Interviewer: What surface does this antibody Fv cover?

Designer: A patch of helices, strands and loops on a GreA/GreB transcription elongation factor C-terminal domain-containing protein from Bdellovibrionota. All structures and outcomes here are computed predictions, untested by experiment.

Interviewer: The target is: MDDHIILVTKKDLLRISHVLSFQGSDEFESLELELDRAKVLENDCVPADLVTMNSKFQFLNLQDDKEMTISLVYPSDSNFAEGKISVLAPLGSALLGLRVGQSINWMFPDGQTKTLKITRMLYQPEESEDWHL

The starting design is: VH: EVQLQQSGAELVRPGASVKLSCTASGFTDDNNLIHWVKQRPEQGLEWIGRINLEDGDTEYDPSFQGKATITADTSSNTAYLELSSLTSEDTAVYYCTRAFWLLPNALVYWGQGTSVTVSS VL: DIQMTQSPASLSASVGETVTITCRASGNIGNDLAWYQQKQGKSPQLLVYNARLLFDGVPSRFSGSGSGTQYSLKINSLQPEDFGSYYCQHYDSSKGFTFGGGTKLEVK

Backbone model:
């Protein structure tokens, strides 16, 4: 039906699960199910174009060719003015584990659903060997 | 710096009309909606309606149809709220506000508000 | 159309107390709910989005909870700057924004 099996690093899985353990459970059931089904990667097997925690990447809005830049972050690092979106936010949950070339559908404030394609990985902690991130 | 700058306070007579403005600057996201919100003295917030600055499309709360007219000047990124046939019930602070594309269901940015006083 | 009923309409509390404000929706809103703080003479400020996520810079003493039709904002250990009015809000892309009636939080 779709490509809903995501790739996630072992580090990210453990840290996200820790964050979720402090939340009321039912609100993140979709994210929890996605993580339960995920293919878990070891550090030396992480594709350089994978959206991981603390990665920064570009979207292209396929309807108007406008580019946007986002970082996927843990909740305490959220900063909307800088494009840092929490993994617990709806868009952040949908982005985890995608790769360059993949797309999502996102409802904009005008009620229109637009297709956003990941076009470029700008920073990935794993490729940069920033294992503490 | 992102900003919604509203026009100055208005003192008007019953039966008159007034036109308020809200100029958006510094926004780089893919969201063109400006919303108007009314707050009467010591009372809550009432959504009036919204306009898409790009194409002029509007939506109104039914209770403001016939009272409020929202227009825009796309070249200046300015939305307008016109209130007609003013009465004492129209005395309020009027805010313009908008969401951010990453948070489409919440109003992140607010203008400073414009006070409208309708007095005989 | 969804209506939002907020309670209490007013609340008196002292610095250091914990308070809870509630918001009831007339139908299931799927956690599409935000909370705003408005200090006297100022514009509203977003506190919580998506029912429970804190907006940037909001102190951790604020928390949102709830699901379906029942939602709450909790403020732990009130500070002097927390007094003011609080509003819940629901958004429907075809119907627009709906606000609760507000809760005025006053110093006891």
């Amino acid at each position: 039906m779709d490509d809903h099996i995501i790739l996630v690093t072992k580090k990210d899985l453990l840290r996200i699960s820790h964050v979720l353990s402090f939340q009321g459970s039912d609100e993140f059931e979709s994210l929890e199910l996605e993580l339960d089904r995920a293919k878990v990667l070891e550090n030396d097997c992480v594709p350089a174009d994978l959206v991981t925690m603390n990665s920064k990447f570009q979207f292209l809005n396929l309807q108007d060719d406008k580019e946007m830049t986002i970082s996927l972050v843990y909740p305490s690092d959220s900063n909307f003015a800088e494009g840092k979106i929490s993994v617990l936010a709806p868009l952040g949950s949908a982005l985890l584990g995608l790769r360059v070339g993949q797309s999502i559908n996102w409802m904009f404030p005008d009620g229109q659903t637009k297709t956003l394609k990941i076009t470029r990985m700008l920073y990935q902690p794993e490729e940069s060997e920033d294992w503490h991130l | 710096e992102v900003q919604l700058q509203q026009s100055g306070a208005e003192l008007v007579r019953p039966g008159a009309s007034v036109k308020l403005s809200c100029t958006a600057s510094g926004f780089t996201d893919d969201n063109n909606l400006i919303h108007w919100v009314k707050q009467r003295p010591e009372q809550g917030l009432e959504w009036i309606g919204r306009i898409n600055l790009e194409d002029g499309d509007t939506e109104y709360d039914p209770s403001f149809q016939g009272k409020a007219t929202i227009t825009a000047d796309t070249s200046s990124n300015t939305a307008y709220l016109e209130l007609s046939s003013l009465t004492s019930e129209d005395t309020a602070v009027y805010y313009c506000t908008r969401a951010f594309w990453l948070l489409p269901n919440a109003l992140v940015y607010w203008g400073q508000g414009t006070s409208v006083t309708v007095s005989s | 159309d969804i209506q939002m009923t907020q309670s209490p309409a007013s609340l008196s509390a002292s610095v250091g107390e914990t308070v809870t404000i509630t918001c009831r929706a007339s139908g299931n809103i799927g956690n599409d709910l935000a909370w705003y703080q408005q200090k006297q003479g100022k514009s509203p400020q977003l506190l919580v989005y998506n029912a429970r996520l804190l907006f940037d810079g909001v102190p951790s003493r604020f928390s949102g909870s709830g699901s379906g039709t029942q939602y709450s904002l909790k403020i732990n250990s009130l500070q002097p700057e927390d007094f003011g009015s609080y509003y819940c809000q629901h958004y429907d892309s075809s119907k627009g924004f709906t606000f609760g009636g507000g809760t005025k939080l006053e110093v006891k």

Designer: Numbering runs sequentially along each chain, without an antibody scheme. Residues with no heavy-chain or light-chain label are the target's.

Interviewer: The first candidate puts tyrosine in place of heavy-chain Leu103 and aspartate in place of light-chain Phe55, both touching Phe80, plus asparagine in place of light-chain Arg52, which salt-bridges Glu27. Does binding strengthen?

Designer: No, predicted binding weakens greatly, and the start remains the current lead. No reliable complex emerges, so contacts cannot explain why.

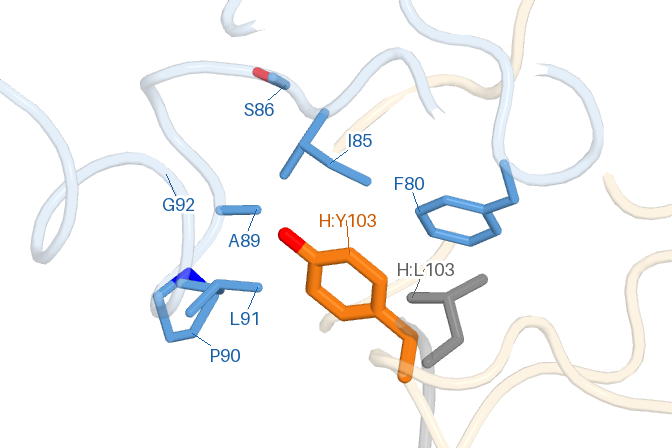
Tyrosine in place of heavy-chain Leu103, with the old side chain gray, the new orange, and target residues including Phe80 and Pro90 blue. Each close-up shows one of several predicted models, with close polar atoms joined by dashes; only those that persist from model to model count as bonds in the text.

Interviewer: Next, tryptophan replaces heavy-chain Asp30, phenylalanine heavy-chain Leu103, and glutamine light-chain Asp56. The originals contact Asn61, Phe80 and Ser78, respectively. Where does this candidate stand?

Designer: Behind the current lead, as modelled. The tryptophan adds contacts, including Phe59 and Met68, but hydrogen bonds to Ser78 and Trp106 disappear, perhaps outweighing that packing.

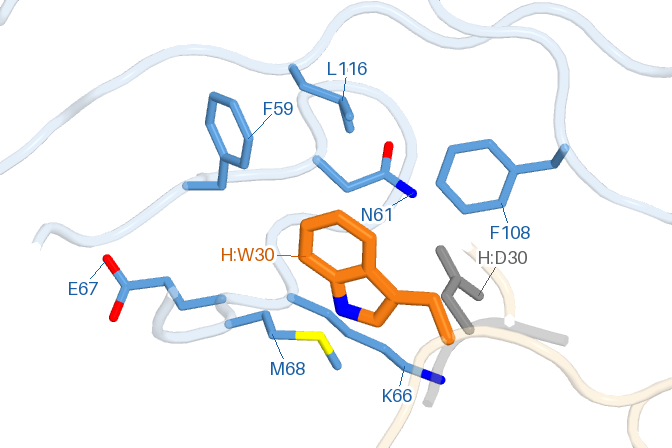
Tryptophan in place of heavy-chain Asp30, near Phe59, Asn61 and Met68.

Interviewer: Evaluate glutamate in place of heavy-chain Asp29, whose backbone bonds to Lys66, with phenylalanine in place of heavy-chain Leu103, beside Phe80.

Designer: Predicted affinity decreases. The glutamate makes no lasting contact and the phenylalanine only grazes Pro90, so either may contribute.

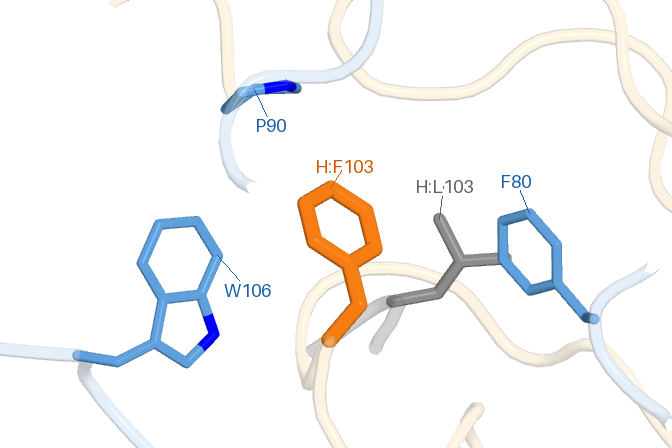
Phenylalanine in place of heavy-chain Leu103, near Phe80 and Pro90.

Interviewer: Phenylalanine replaces heavy-chain Leu33 and arginine replaces heavy-chain Pro104, both against Pro109. Claim: this binds better. Agree or disagree?

Designer: Disagree; it is predicted to bind far worse. Without a dependable binding arrangement, the cause stays open.

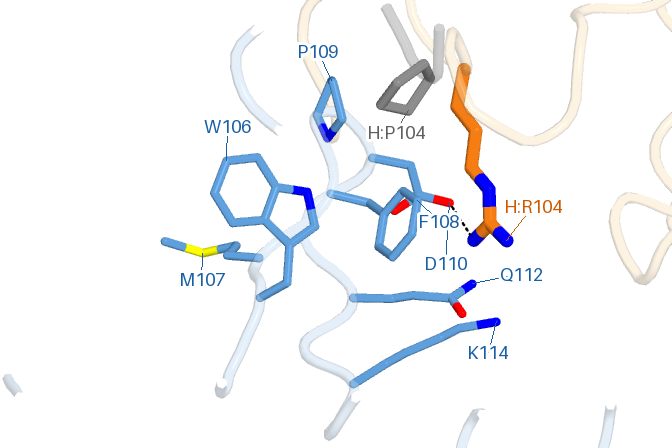
Arginine in place of heavy-chain Pro104, near Trp106 and Pro109.

Interviewer: Take aspartate in place of heavy-chain Thr28, which grazes Lys66, and phenylalanine in place of heavy-chain Pro104, against Trp106 and Pro109. Stronger or weaker?

Designer: Weaker, by prediction. The phenylalanine meets Met107 through Pro109 but not Trp106, and heavy-chain Trp101 leaves Ile70 and Leu91, suggesting a shifted loop.

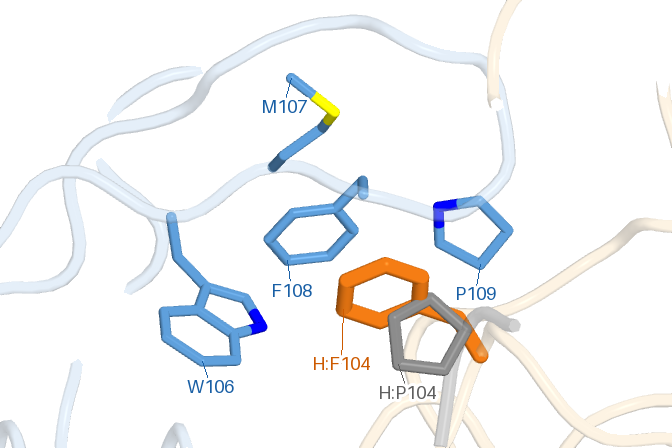
Phenylalanine in place of heavy-chain Pro104, near Trp106 through Pro109.

Interviewer: Valine replaces heavy-chain Leu102 and isoleucine light-chain Tyr49, both touching Phe80, while tyrosine replaces light-chain Asn31, which has no steady partner. Does binding strengthen?

Designer: No, modelled binding weakens. The new tyrosine hydrogen-bonds to Asp26 and Glu27, and valine keeps Phe80, but isoleucine scarcely reaches that ring. Lost aromatic packing may matter.

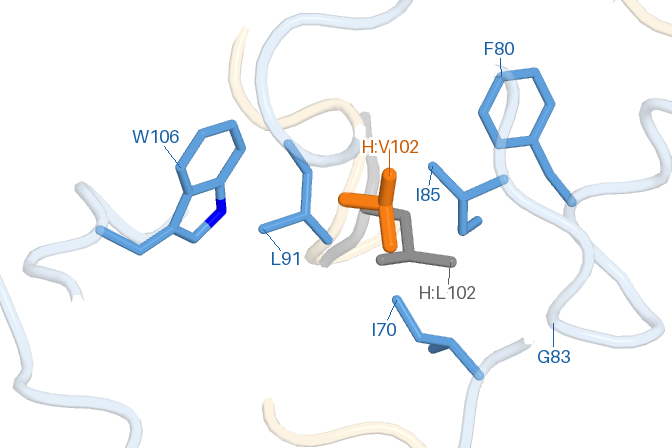
Valine in place of heavy-chain Leu102, near Phe80, Ile85 and Leu91.

Interviewer: Tyrosine replaces heavy-chain Asp30, isoleucine heavy-chain Ala99, and leucine light-chain Phe55. The originals touch Lys66, Pro109 and Phe80, respectively. Where does this stand?

Designer: Far behind the current lead in predicted binding. Its placement is too uncertain to single out a mutation.

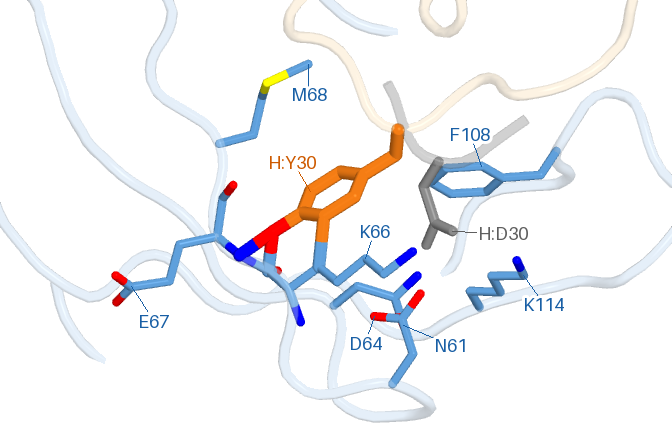
Tyrosine in place of heavy-chain Asp30, near Asn61, Asp64 and Lys66.

Interviewer: Evaluate valine in place of light-chain Arg52, the partner of Glu27, and serine in place of light-chain Asp56, which hydrogen-bonds to Ser78.

Designer: Computed affinity decreases. Valine retains Phe28 and serine still bonds to the Phe80 backbone, but the Glu27 salt bridge and Ser78 bond vanish, probably removing useful polar anchors.

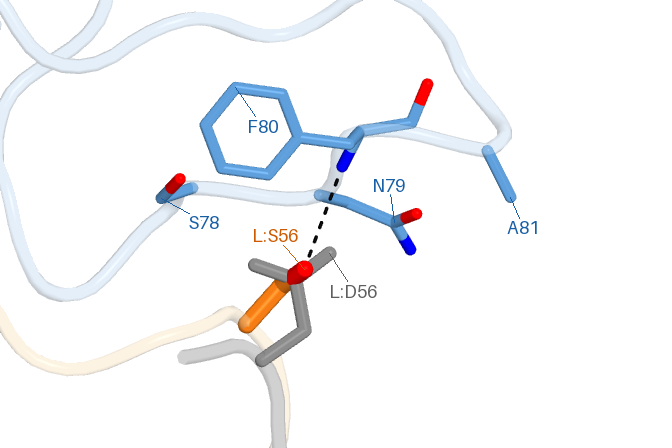
Serine in place of light-chain Asp56, near Ser78, Asn79 and Phe80.

Interviewer: Tyrosine replaces heavy-chain Trp101, nestled among Met68, Ile70, Leu91, Trp106, Phe108 and Leu116. Glutamate also replaces heavy-chain Thr28, near Lys66, and histidine light-chain Asp56, bonded to Ser78. Stronger or weaker?

Designer: Weaker, as predicted. Tyrosine keeps only Met68 and Phe108, likely underfilling that hydrophobic pocket. However, histidine also trades the old hydrogen bonds for one to Asn79, and glutamate finds no partner.

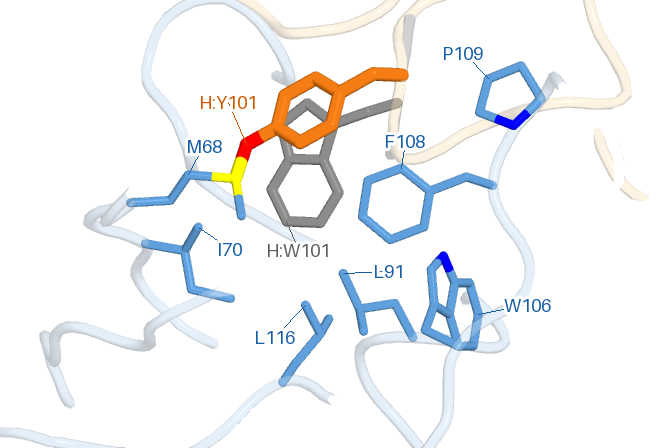
Tyrosine in place of heavy-chain Trp101, near Met68, Trp106 and Phe108.

Interviewer: Consider phenylalanine in place of heavy-chain Asn31, against Pro109, and methionine in place of heavy-chain Leu102, against Phe80 and Ile85. Does binding strengthen?

Designer: Yes, stronger binding is predicted, and this becomes the current lead. Phenylalanine adds Asp110, while methionine adds Ile70, Gly83 and Leu91. Its long, flexible side chain may fit this nonpolar surface better, though neither mutation is isolated.

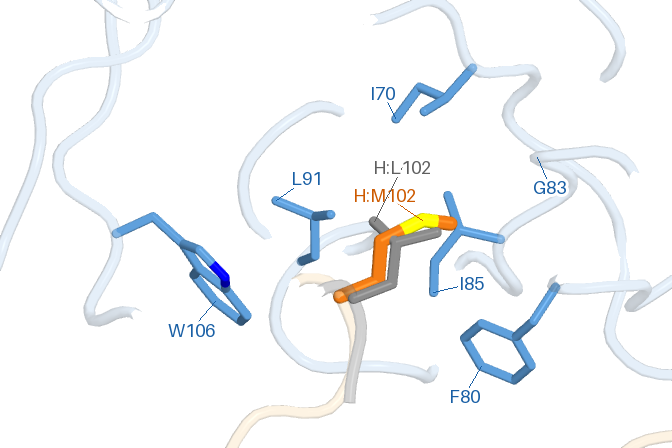
Methionine in place of heavy-chain Leu102, near Ile70, Phe80, Ile85 and Leu91.

Interviewer: Isoleucine replaces that heavy-chain Met102, asparagine light-chain Asp56, and aspartate light-chain Tyr91. The latter two originals bond to the backbones of Phe80 and Pro109. Where does this stand?

Designer: Behind the current lead, as computed. Isoleucine misses Ile70 and Gly83, and both light-chain positions lose their hydrogen bonds, which plausibly contributes.

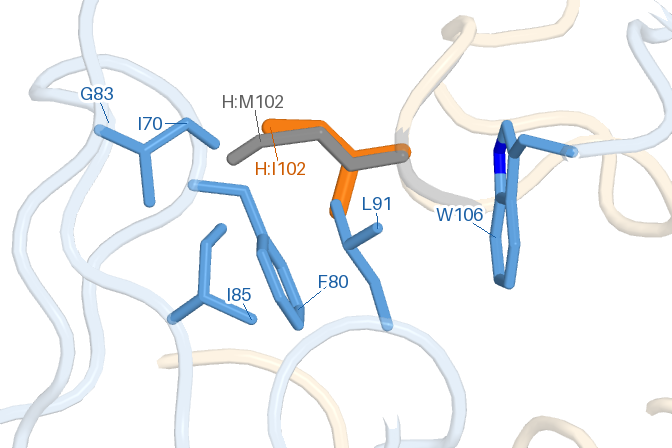
Isoleucine in place of heavy-chain Met102, near Ile70, Gly83 and Ile85.

Interviewer: Evaluate threonine in place of heavy-chain Asp30, which now salt-bridges Lys66 but lies near Asp64, with leucine replacing heavy-chain Phe100 and tyrosine replacing light-chain Phe55, both against Phe80.

Designer: Predicted affinity increases, so all three join the current lead. Threonine still touches Lys66, and the others keep Phe80. Relieving repulsion from Asp64 may help, but the credit cannot be divided, and the earlier candidates with neutral aromatics there fare worse.

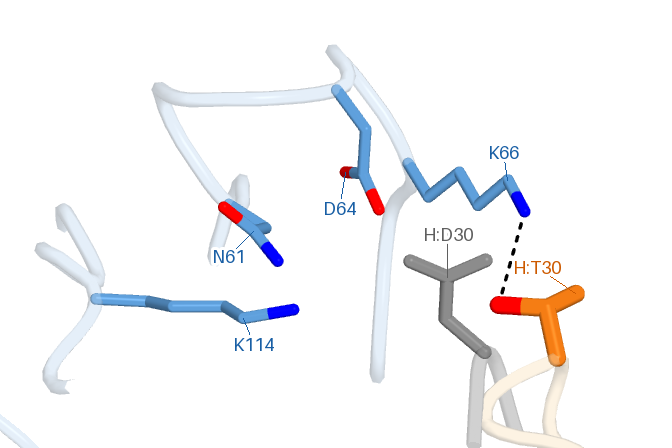
Threonine in place of heavy-chain Asp30, near Asp64 and Lys66.

Interviewer: Isoleucine replaces heavy-chain Trp101, in its hydrophobic pocket, and valine replaces heavy-chain Pro104, against Trp106, Phe108 and Pro109. Claim: this binds better. Agree?

Designer: Disagree; modelled binding is far worse. Isoleucine loses Phe59, Ile70 and Leu91, and neither new side chain rests on Trp106. A broad indole and a rigid proline probably suit this surface better.

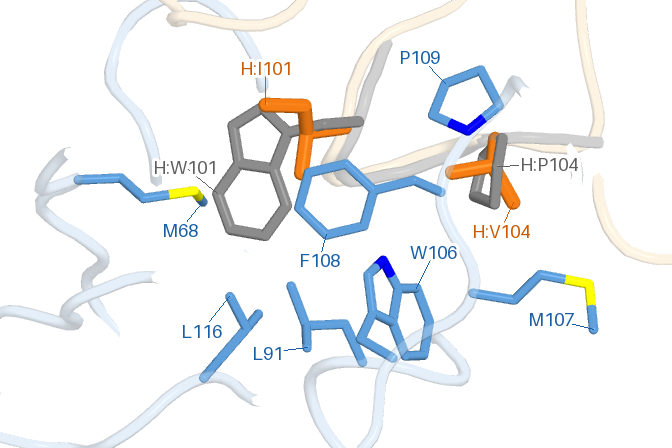
Isoleucine and valine in place of heavy-chain Trp101 and heavy-chain Pro104, near Met68, Trp106 and Phe108.

Interviewer: Alanine replaces heavy-chain Thr58 and serine heavy-chain Ala106, neither in steady contact, while glycine replaces light-chain Ser93, against Met107. Stronger or weaker?

Designer: Neither; predicted binding is about equal, and the current lead stays. Glycine brushes Met107, Asp110 and Gly111, and the others remain unengaged, suggesting peripheral positions.

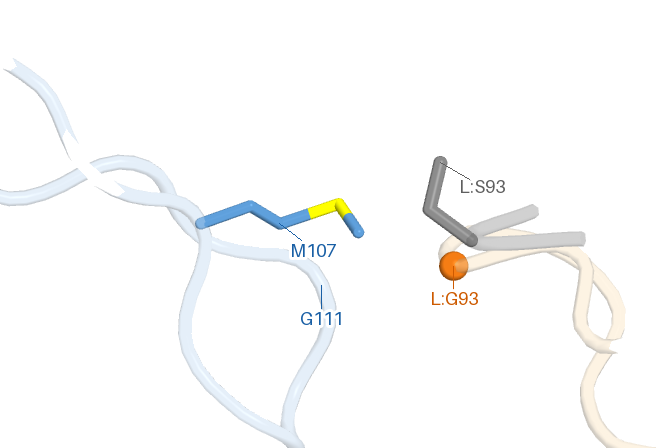
Glycine in place of light-chain Ser93, near Met107 and Gly111.

Interviewer: Take valine in place of heavy-chain Leu100, against Phe80, and asparagine in place of light-chain Asp56, bonded to Ser78 and Phe80. Does binding strengthen?

Designer: No, it is expected to weaken. Valine keeps Phe80, but asparagine merely rests against Asn79. A carboxylate may accept those hydrogen bonds better than an amide.

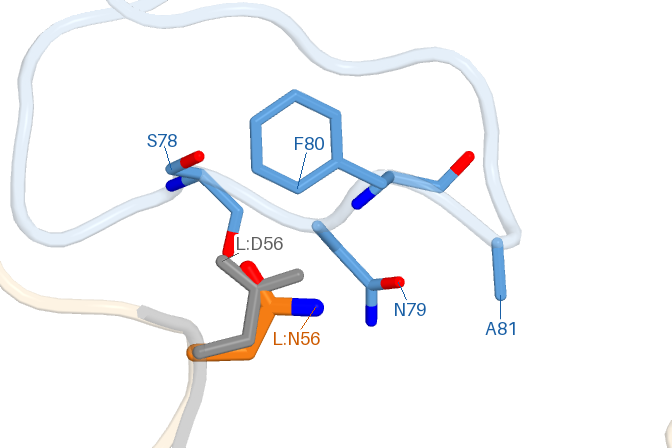
Asparagine in place of light-chain Asp56, near Ser78, Asn79 and Phe80.

Interviewer: Phenylalanine replaces heavy-chain Leu33, against Pro109 and Asp110, and asparagine replaces light-chain Tyr55, against Phe80. Where does this stand?

Designer: Behind the current lead, by prediction. Phenylalanine keeps both partners, but asparagine hardly reaches Phe80, so lost ring packing is a plausible cause.

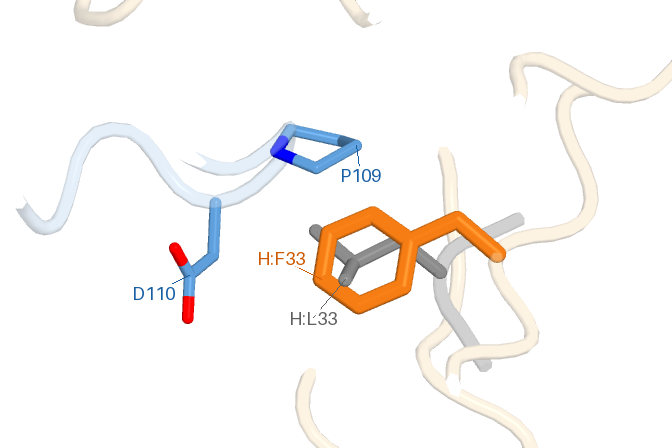
Phenylalanine in place of heavy-chain Leu33, near Pro109 and Asp110.

Interviewer: Which design comes out best?

Designer: The one carrying heavy-chain Thr30, Phe31, Leu100 and Met102 together with light-chain Tyr55, predicted to bind far better than the start: VH: EVQLQQSGAELVRPGASVKLSCTASGFTDTFNLIHWVKQRPEQGLEWIGRINLEDGDTEYDPSFQGKATITADTSSNTAYLELSSLTSEDTAVYYCTRALWMLPNALVYWGQGTSVTVSS VL: DIQMTQSPASLSASVGETVTITCRASGNIGNDLAWYQQKQGKSPQLLVYNARLLYDGVPSRFSGSGSGTQYSLKINSLQPEDFGSYYCQHYDSSKGFTFGGGTKLEVK

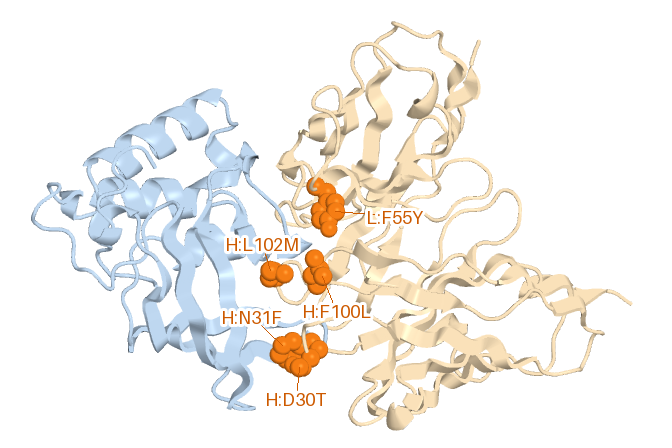
The final complex, with the target pale blue, the binder pale orange, and side chains changed from the start as orange spheres.

Interviewer: What does this target want from a binder?

Designer: The predictions favor a hydrophobic core built from the third heavy-chain binding loop. Heavy-chain Trp101 fills the pocket around Met68 and Phe108, heavy-chain Met102 reaches Ile85 and Leu91, and heavy-chain Pro104 lies against Trp106. Around Phe80, they favor leucines at heavy-chain positions 100 and 103 and aromatic rings at light-chain positions 49 and 55.

At the rim, they favor light-chain Arg52 paired with Glu27, light-chain Asp56 bonded to Ser78 and the Phe80 backbone, a small neutral residue at heavy-chain position 30, and phenylalanine beside it. Because the mutations come in groups, each preference is an inference. Together they argue against shrinking the tryptophan, replacing the proline, enlarging heavy-chain Leu103, or removing those light-chain rings and charges.